# Recognizing a PTS sugar transporter subunit IIA with a helical minibinder

A binder that covers a mixed protein surface must shield nonpolar side chains from water without leaving nearby polar groups short of partners. This site on PTS sugar transporter subunit IIA from Coriobacteriales poses that problem, with methionine, phenylalanine and isoleucine lying among glutamines and charged residues. All structures and outcomes here are computed, and none has been checked by experiment.

Target sequence: MPGRAGEKGEVVAVTTFRVSPEDALLGLKASSEEEVIHQLCEHLTAQKTIVPGYEESLLEREDNYPTGLELGEICAAIPHTDPQYARATKLVVATLANPVAWKNMEDPDEQVQVSVVVLSLFDKPEKQIDAFQKIMGVIQDQDTLKKALNASNVDEVVDIFN

Starting minibinder, 84 residues: MSEESRRRVEEYRKKFNLKALRALLILAYQILFDLLEEAKKRIKRGDYDKDFFDLVGKVAVEFYEMAVAVKLEDEKERAEKYHN

Structure prediction before any mutation:
Amino acid sequence: MPGRAGEKGEVVAVTTFRVSPEDALLGLKASSEEEVIHQLCEHLTAQKTIVPGYEESLLEREDNYPTGLELGEICAAIPHTDPQYARATKLVVATLANPVAWKNMEDPDEQVQVSVVVLSLFDKPEKQIDAFQKIMGVIQDQDTLKKALNASNVDEVVDIFN
Amino acid sequence: MSEESRRRVEEYRKKFNLKALRALLILAYQILFDLLEEAKKRIKRGDYDKDFFDLVGKVAVEFYEMAVAVKLEDEKERAEKYHN
Repeated sequence: MPGRAGEKGEVVAVTTFRVSPEDALLGLKASSEEEVIHQLCEHLTAQKTIVPGYEESLLEREDNYPTGLELGEICAAIPHTDPQYARATKLVVATLANPVAWKNMEDPDEQVQVSVVVLSLFDKPEKQIDAFQKIMGVIQDQDTLKKALNASNVDEVVDIFN
Repeated sequence: MSEESRRRVEEYRKKFNLKALRALLILAYQILFDLLEEAKKRIKRGDYDKDFFDLVGKVAVEFYEMAVAVKLEDEKERAEKYHN
């Protein structure tokens, strides 16, 4: 008899990152990356999907390993941190009302003007690769980023990112 | 390098400019590093779950493929600059 059928148990296909309508934040107003991160963390705190320490961990990781991406006309940031303060696995997508300066991941002495922010929340280390693959699919296409930035409602963002 | 890996490398080069490829290489490094730190904890406690270590191997291959993509795109851009 198979005594441990559930131990290999996580069905990878059902753990794919998705964007829920409540996690699409359109036209976010902020003047710095710290303000963007704070607003995203306020959102996650209200949902009870992070615990105290998450925002500090995220800011520290961003300082040491910035996530601004030079992608072309429209640039993005992909903030993320260790799973110890996370209580869910999901994406939060924010479009910014105005571009915000973010340190460039490739060269932290440079800045990129970010208009789309994709925060990856994950509660287990092994879920990072799914987040990476989802993010790669999103940022590879400038037309997709432009549609997200120009979206007039959250359903458009959900459709783009799902 | 396998045929499948060569195909993925060429897909990355078609989809991303050099700056984006370098950023994605750094991201792949960060992910691999985090997984290796977790692997270290699992090894210390005697946990050798095959599915987890297969994931580490997969990410290591993706890191390598991204590094090859960066190298090839960097060589291409240098060659084009040289001919100007």

Each trial modifies the best design so far and is compared with it. Substitutions carry forward only where stated.

## Trial 1: Y12→H

Y12→H is predicted to be harmless, with no gain either. Tyrosine in the binder's first helix rests against target M136, whereas the smaller histidine finds no lasting partner. That contact appears dispensable here.

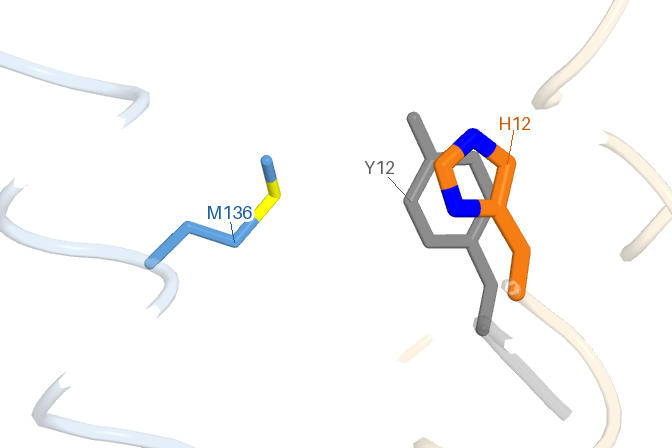
Y12→H near target M136, with the old side chain in gray, the new in orange and target residues in blue. Only one of the repeated predictions is pictured each time, with dashes for its possible hydrogen bonds; the text goes by what most predictions agree on, which may be fewer bonds.

## Trial 2: I31→Q and E62→L

Together, I31→Q and E62→L are predicted to stabilize the complex. Position 31, in the binder's second helix, keeps target F132 but releases Q128. In the third helix, position 62 trades a hydrogen bond to target Q133 for packing against F132. Covering that ring with leucine may help, although the substitutions cannot be judged separately. Binder N17 and K19 also gain polar interactions with target E70. Both substitutions carry forward.

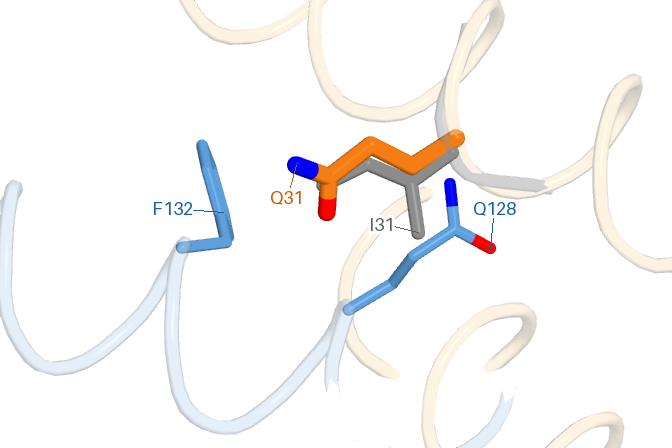
I31→Q beside target Q128 and F132.

## Trial 3: L24→I and Q30→L

With L24→I and Q30→L, the design is expected to be a much weaker binder. Both second-helix positions retain their target partners, F132 and M136 for 24 and Y65 for 30, and L30 adds target M105. However, the binder shifts, and its F16 leaves target L71 and I139. Isoleucine's branching near the backbone or the loss of glutamine's amide could be responsible.

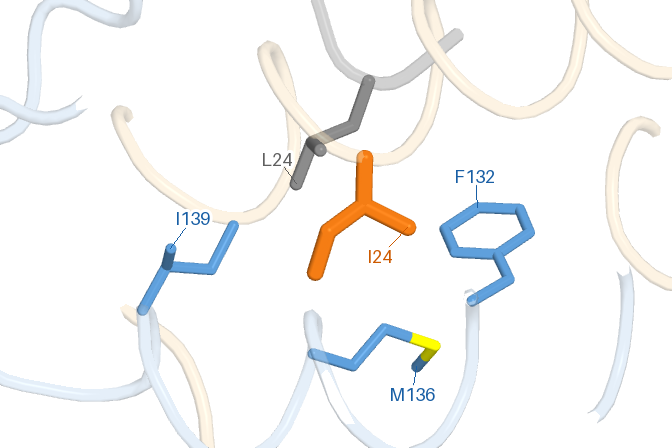
L24→I with target F132, M136 and I139.

## Trial 4: L35→I

The predicted effect of L35→I is neutral. Leucine in the second helix only grazes target P125, and isoleucine makes no consistent contact, as befits a peripheral position. Binder N17 loses its hydrogen bond to the backbone of target E70 without evident cost.

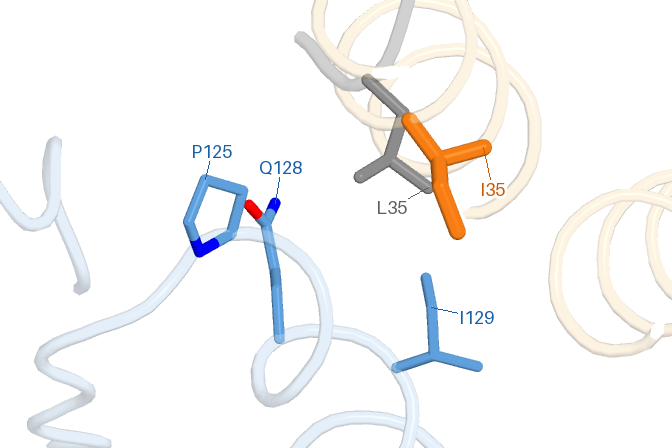
L35→I near target P125, Q128 and I129.

## Trial 5: F16→L and E38→I

Combining F16→L with E38→I is predicted to be harmful. Phenylalanine, in the loop after the binder's first helix, reaches target L71, I139 and Q140, while leucine reaches only Q140. Position 38 meets target P125 either way. Reduced loop packing is the more visible explanation, though neither substitution is isolated.

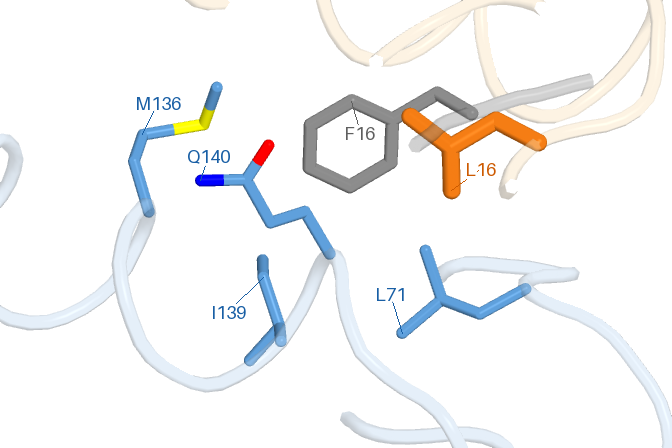
F16→L with target L71, M136, I139 and Q140.

## Trial 6: N17→S

N17→S is predicted to destabilize the complex. The loop asparagine donates a hydrogen bond to the backbone of target E70, and the shorter serine has no steady partner. Because that bond also disappears harmlessly in trial 4, its loss is an incomplete explanation.

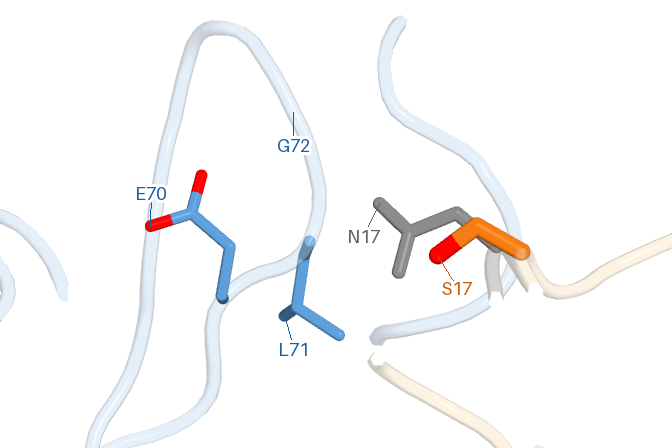
N17→S beside target E70, L71 and G72.

## Trial 7: Q30→L

Q30→L alone is expected to give a weaker binder. Both side chains lie against target Y65, so the contacts do not explain the difference, though an amide may suit the surroundings better. The penalty is smaller than in trial 3, suggesting that L24→I adds harm there.

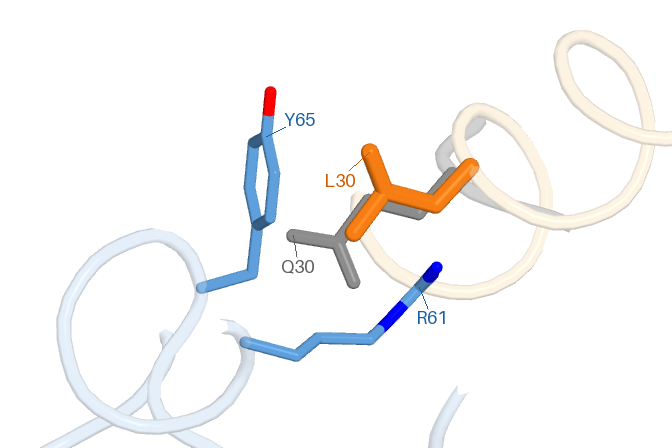
Q30→L near target R61 and Y65.

## Trial 8: A23→E and L27→A

A23→E and L27→A, both in the second helix, are predicted to be harmful as a pair. Binder A23 sits against target M105 and E106. Glutamate instead forms hydrogen bonds to target N104 and the E70 backbone, but brings negative charge near E106. Shortening binder L27 gives up target I78. Repulsion and lost nonpolar packing may outweigh the new bonds.

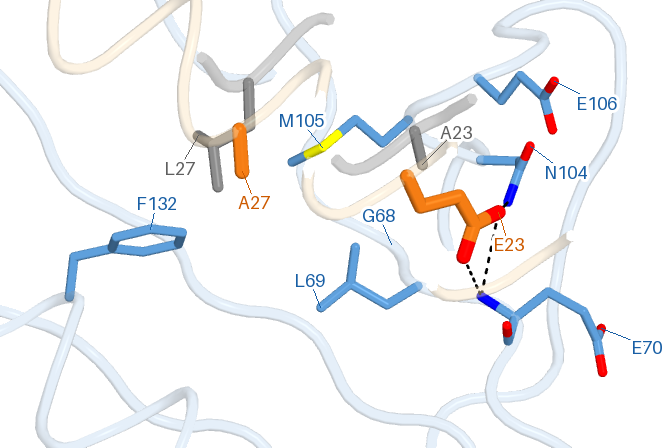
A23→E and L27→A with target residues including E70, N104, M105, E106 and F132.

## Trial 9: L24→G and D34→E

The variant with L24→G and D34→E is expected to be a much stronger binder. Glycine abandons leucine's contacts with target F132 and M136, while the longer acid at 34 preserves a salt bridge to target R61. The binder settles into a different position: its F16 leaves target L71 and I139 for Q133 and G137, and its K15 backbone forms a hydrogen bond to target Q140. Removing bulk may permit a better overall fit, although the longer acid could contribute. Both substitutions are kept.

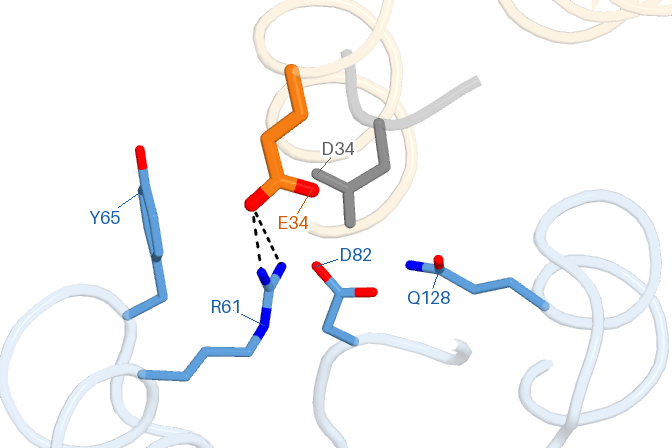
D34→E with target R61, Y65, D82 and Q128.

## Trial 10: Y12→F

Removing a hydroxyl through Y12→F is predicted to be harmful. Either ring merely brushes target Q133, leaving no clear local cause. Elsewhere, binder R22 loses its salt bridge to target E106, so the effect may be indirect.

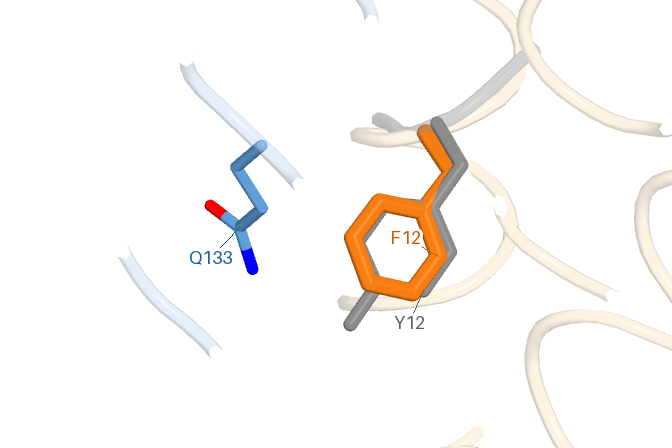
Y12→F near target Q133.

## Trial 11: N17→S and L55→R

N17→S with L55→R is predicted to destabilize the complex. Binder N17 now forms hydrogen bonds with target Q140, whereas serine only touches it. Arginine in the third helix retains leucine's contacts with target P125 and E126 and adds a salt bridge to the latter. That charge pair plausibly fails to offset the loop's lost bonds.

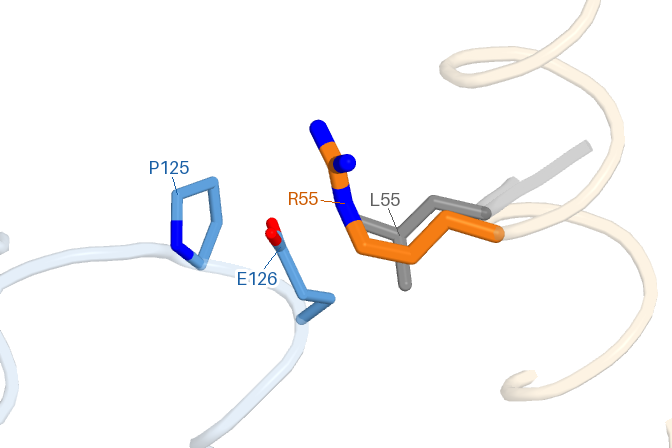
L55→R beside target P125 and E126.

## Trial 12: V59→W

A weaker binder is expected from V59→W. Valine in the third helix touches target I129, and tryptophan extends to Q128 and F132 as well. Meanwhile, the backbones of binder K15 and N17 lose their hydrogen bonds to target Q140. Accommodating the large ring may disturb the loop's fit.

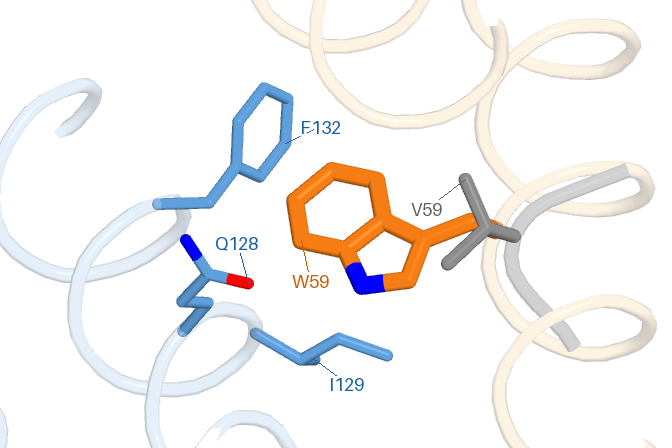
V59→W with target Q128, I129 and F132.

## Trial 13: G24→M

G24→M is predicted to be helpful. Where glycine has no persistent contact, methionine lies against target Q133 and M136. Its flexible, unbranched chain may fill the space without displacing the binder, as branched leucine or isoleucine might. Methionine also favors a helix more than glycine does. This variant becomes the best design so far.

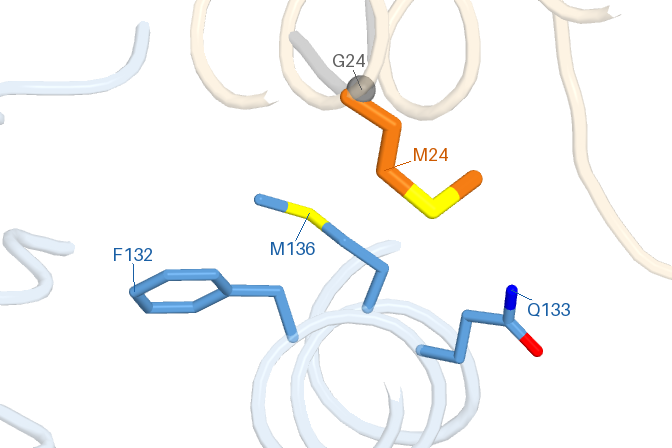
G24→M with target F132, Q133 and M136.

## Trial 14: F16→M

F16→M is predicted to destabilize the complex severely. The ring covers target Q133, M136 and G137, but methionine meets only Q140. The binder shifts, and its K15 and N17 lose their hydrogen bonds with target Q140. A broad, rigid ring seems to position this loop in a way that hydrophobicity alone cannot.

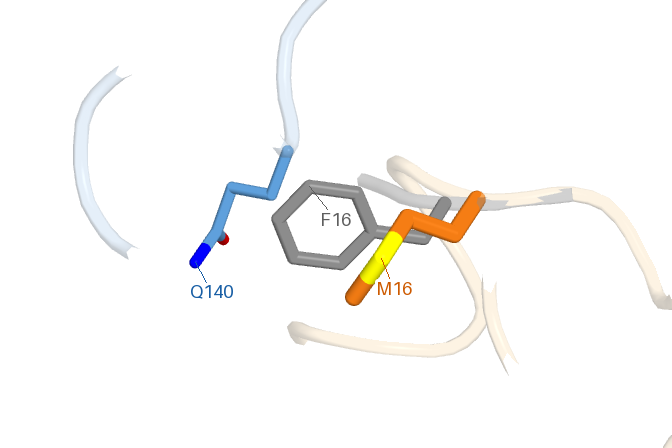
F16→M near target Q140, with the old binder superimposed on the new pose.

## Trial 15: L27→F and F33→W

Enlarging two side chains through L27→F and F33→W is predicted to be harmful. Position 27 keeps target F132 but exchanges I78 and M105 for H80, Q128 and I129. Binder Q31 loses its hydrogen bond to the backbone of target P125. Position 33 hardly reaches target Y65 in either form, making crowding at 27 the likelier, though unproven, cause.

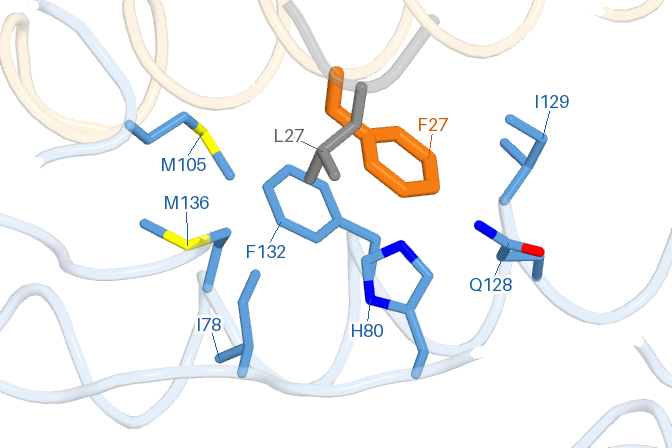
L27→F with target residues including I78, H80, M105, Q128, I129 and F132.

## Trial 16: F33→K and E34→D

F33→K and E34→D are jointly predicted to be harmless, without improving the design. Position 33 remains at the fringe of target Y65, and either acid at 34 pairs with target R61. Unless the two effects cancel, this points to L24→G as the main contributor in trial 9.

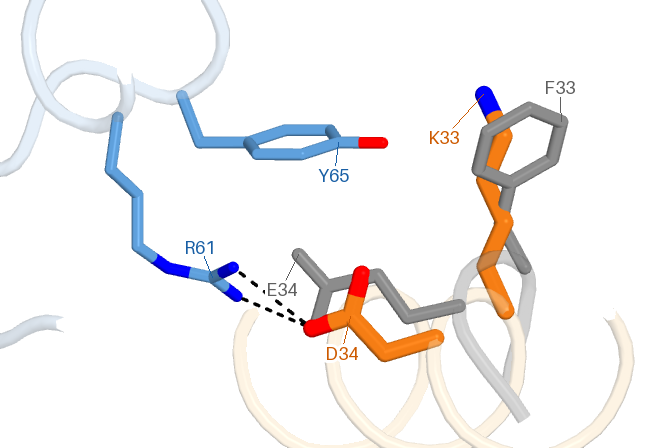
F33→K and E34→D near target R61 and Y65.

## Trial 17: F16→N and M24→L

F16→N with M24→L is expected to yield a far weaker binder. Asparagine replaces the ring's packing with a hydrogen bond to the backbone of target Q140. As the binder moves, position 24 leaves target Q133, keeps M136 and picks up L71, I139 and Q140. Binder K15 and N17 again lose their bonds to target Q140. Earlier trials cast suspicion on both substitutions.

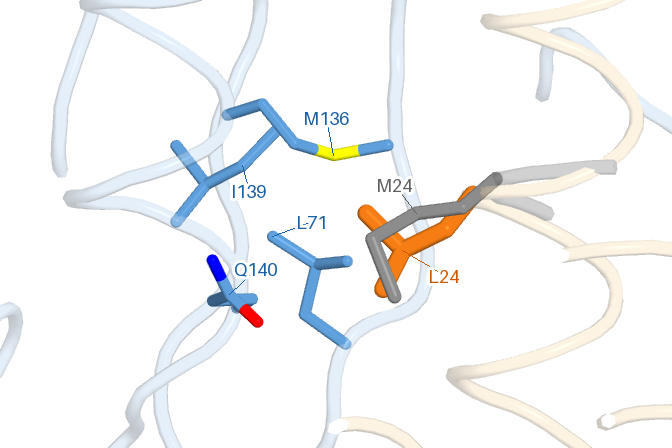
M24→L with target L71, M136, I139 and Q140, the old binder superimposed on the new pose.

## Trial 18: Q31→W

Q31→W is predicted to destabilize the complex. Glutamine touches target Q128 and donates a hydrogen bond to the backbone of P125. Tryptophan spreads across target P125, E126, Q128 and I129 but forfeits that bond. A well-placed amide appears more valuable here than wider coverage.

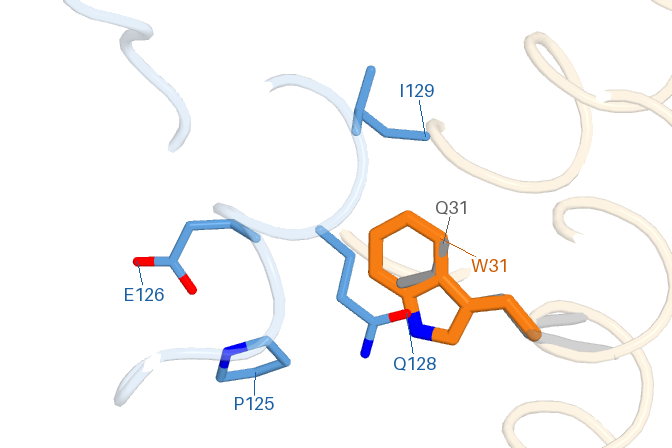
Q31→W with target P125, E126, Q128 and I129.

## The resulting design

The best design overall comes from trial 13 and differs from the start by L24→M, I31→Q, D34→E and E62→L. It is expected to be a much stronger binder than the starting design, and its interface is modelled with confidence.

Final sequence: MSEESRRRVEEYRKKFNLKALRAMLILAYQQLFELLEEAKKRIKRGDYDKDFFDLVGKVAVLFYEMAVAVKLEDEKERAEKYHN

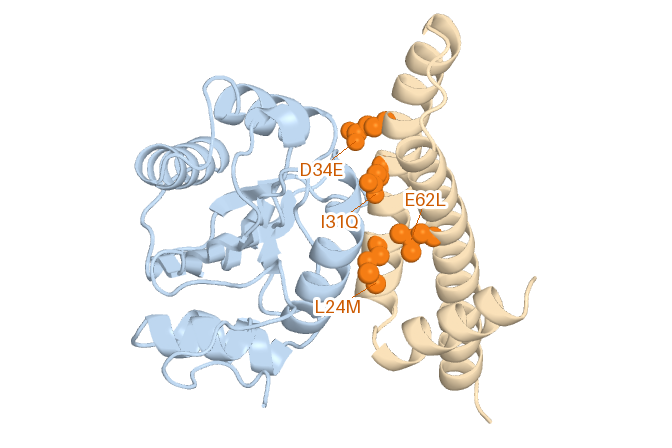
The final complex, with the target in pale blue, the binder in pale orange and side chains that differ from the start as orange spheres.

## What this target wants from a binder

The predictions favor a binder loop with phenylalanine at 16, covering target Q133, M136 and G137, and asparagine at 17, hydrogen-bonded to target Q140. Along the binder's second helix, they favor flexible methionine at 24 against target Q133 and M136, and leucine at 27 against target I78, M105 and F132.

Around this nonpolar center, the preferred binder has glutamines at 30 and 31, facing target Y65 and the P125 backbone. An acid at 34, apparently of either length, pairs with target R61, while binder R22 pairs with target E106. The binder's third helix lays L55 against target P125 and E126, and L62 against target I129.

The predictions discourage replacing binder F16 or N17, removing the hydroxyl of binder Y12, and placing leucine at 30 or tryptophan at 31 or 59. Paired substitutions also argue, less directly, against branched side chains at 24, an acid at 23 and resizing 27. Added local contact tends to be a poor trade when it costs the loop its hydrogen bonds.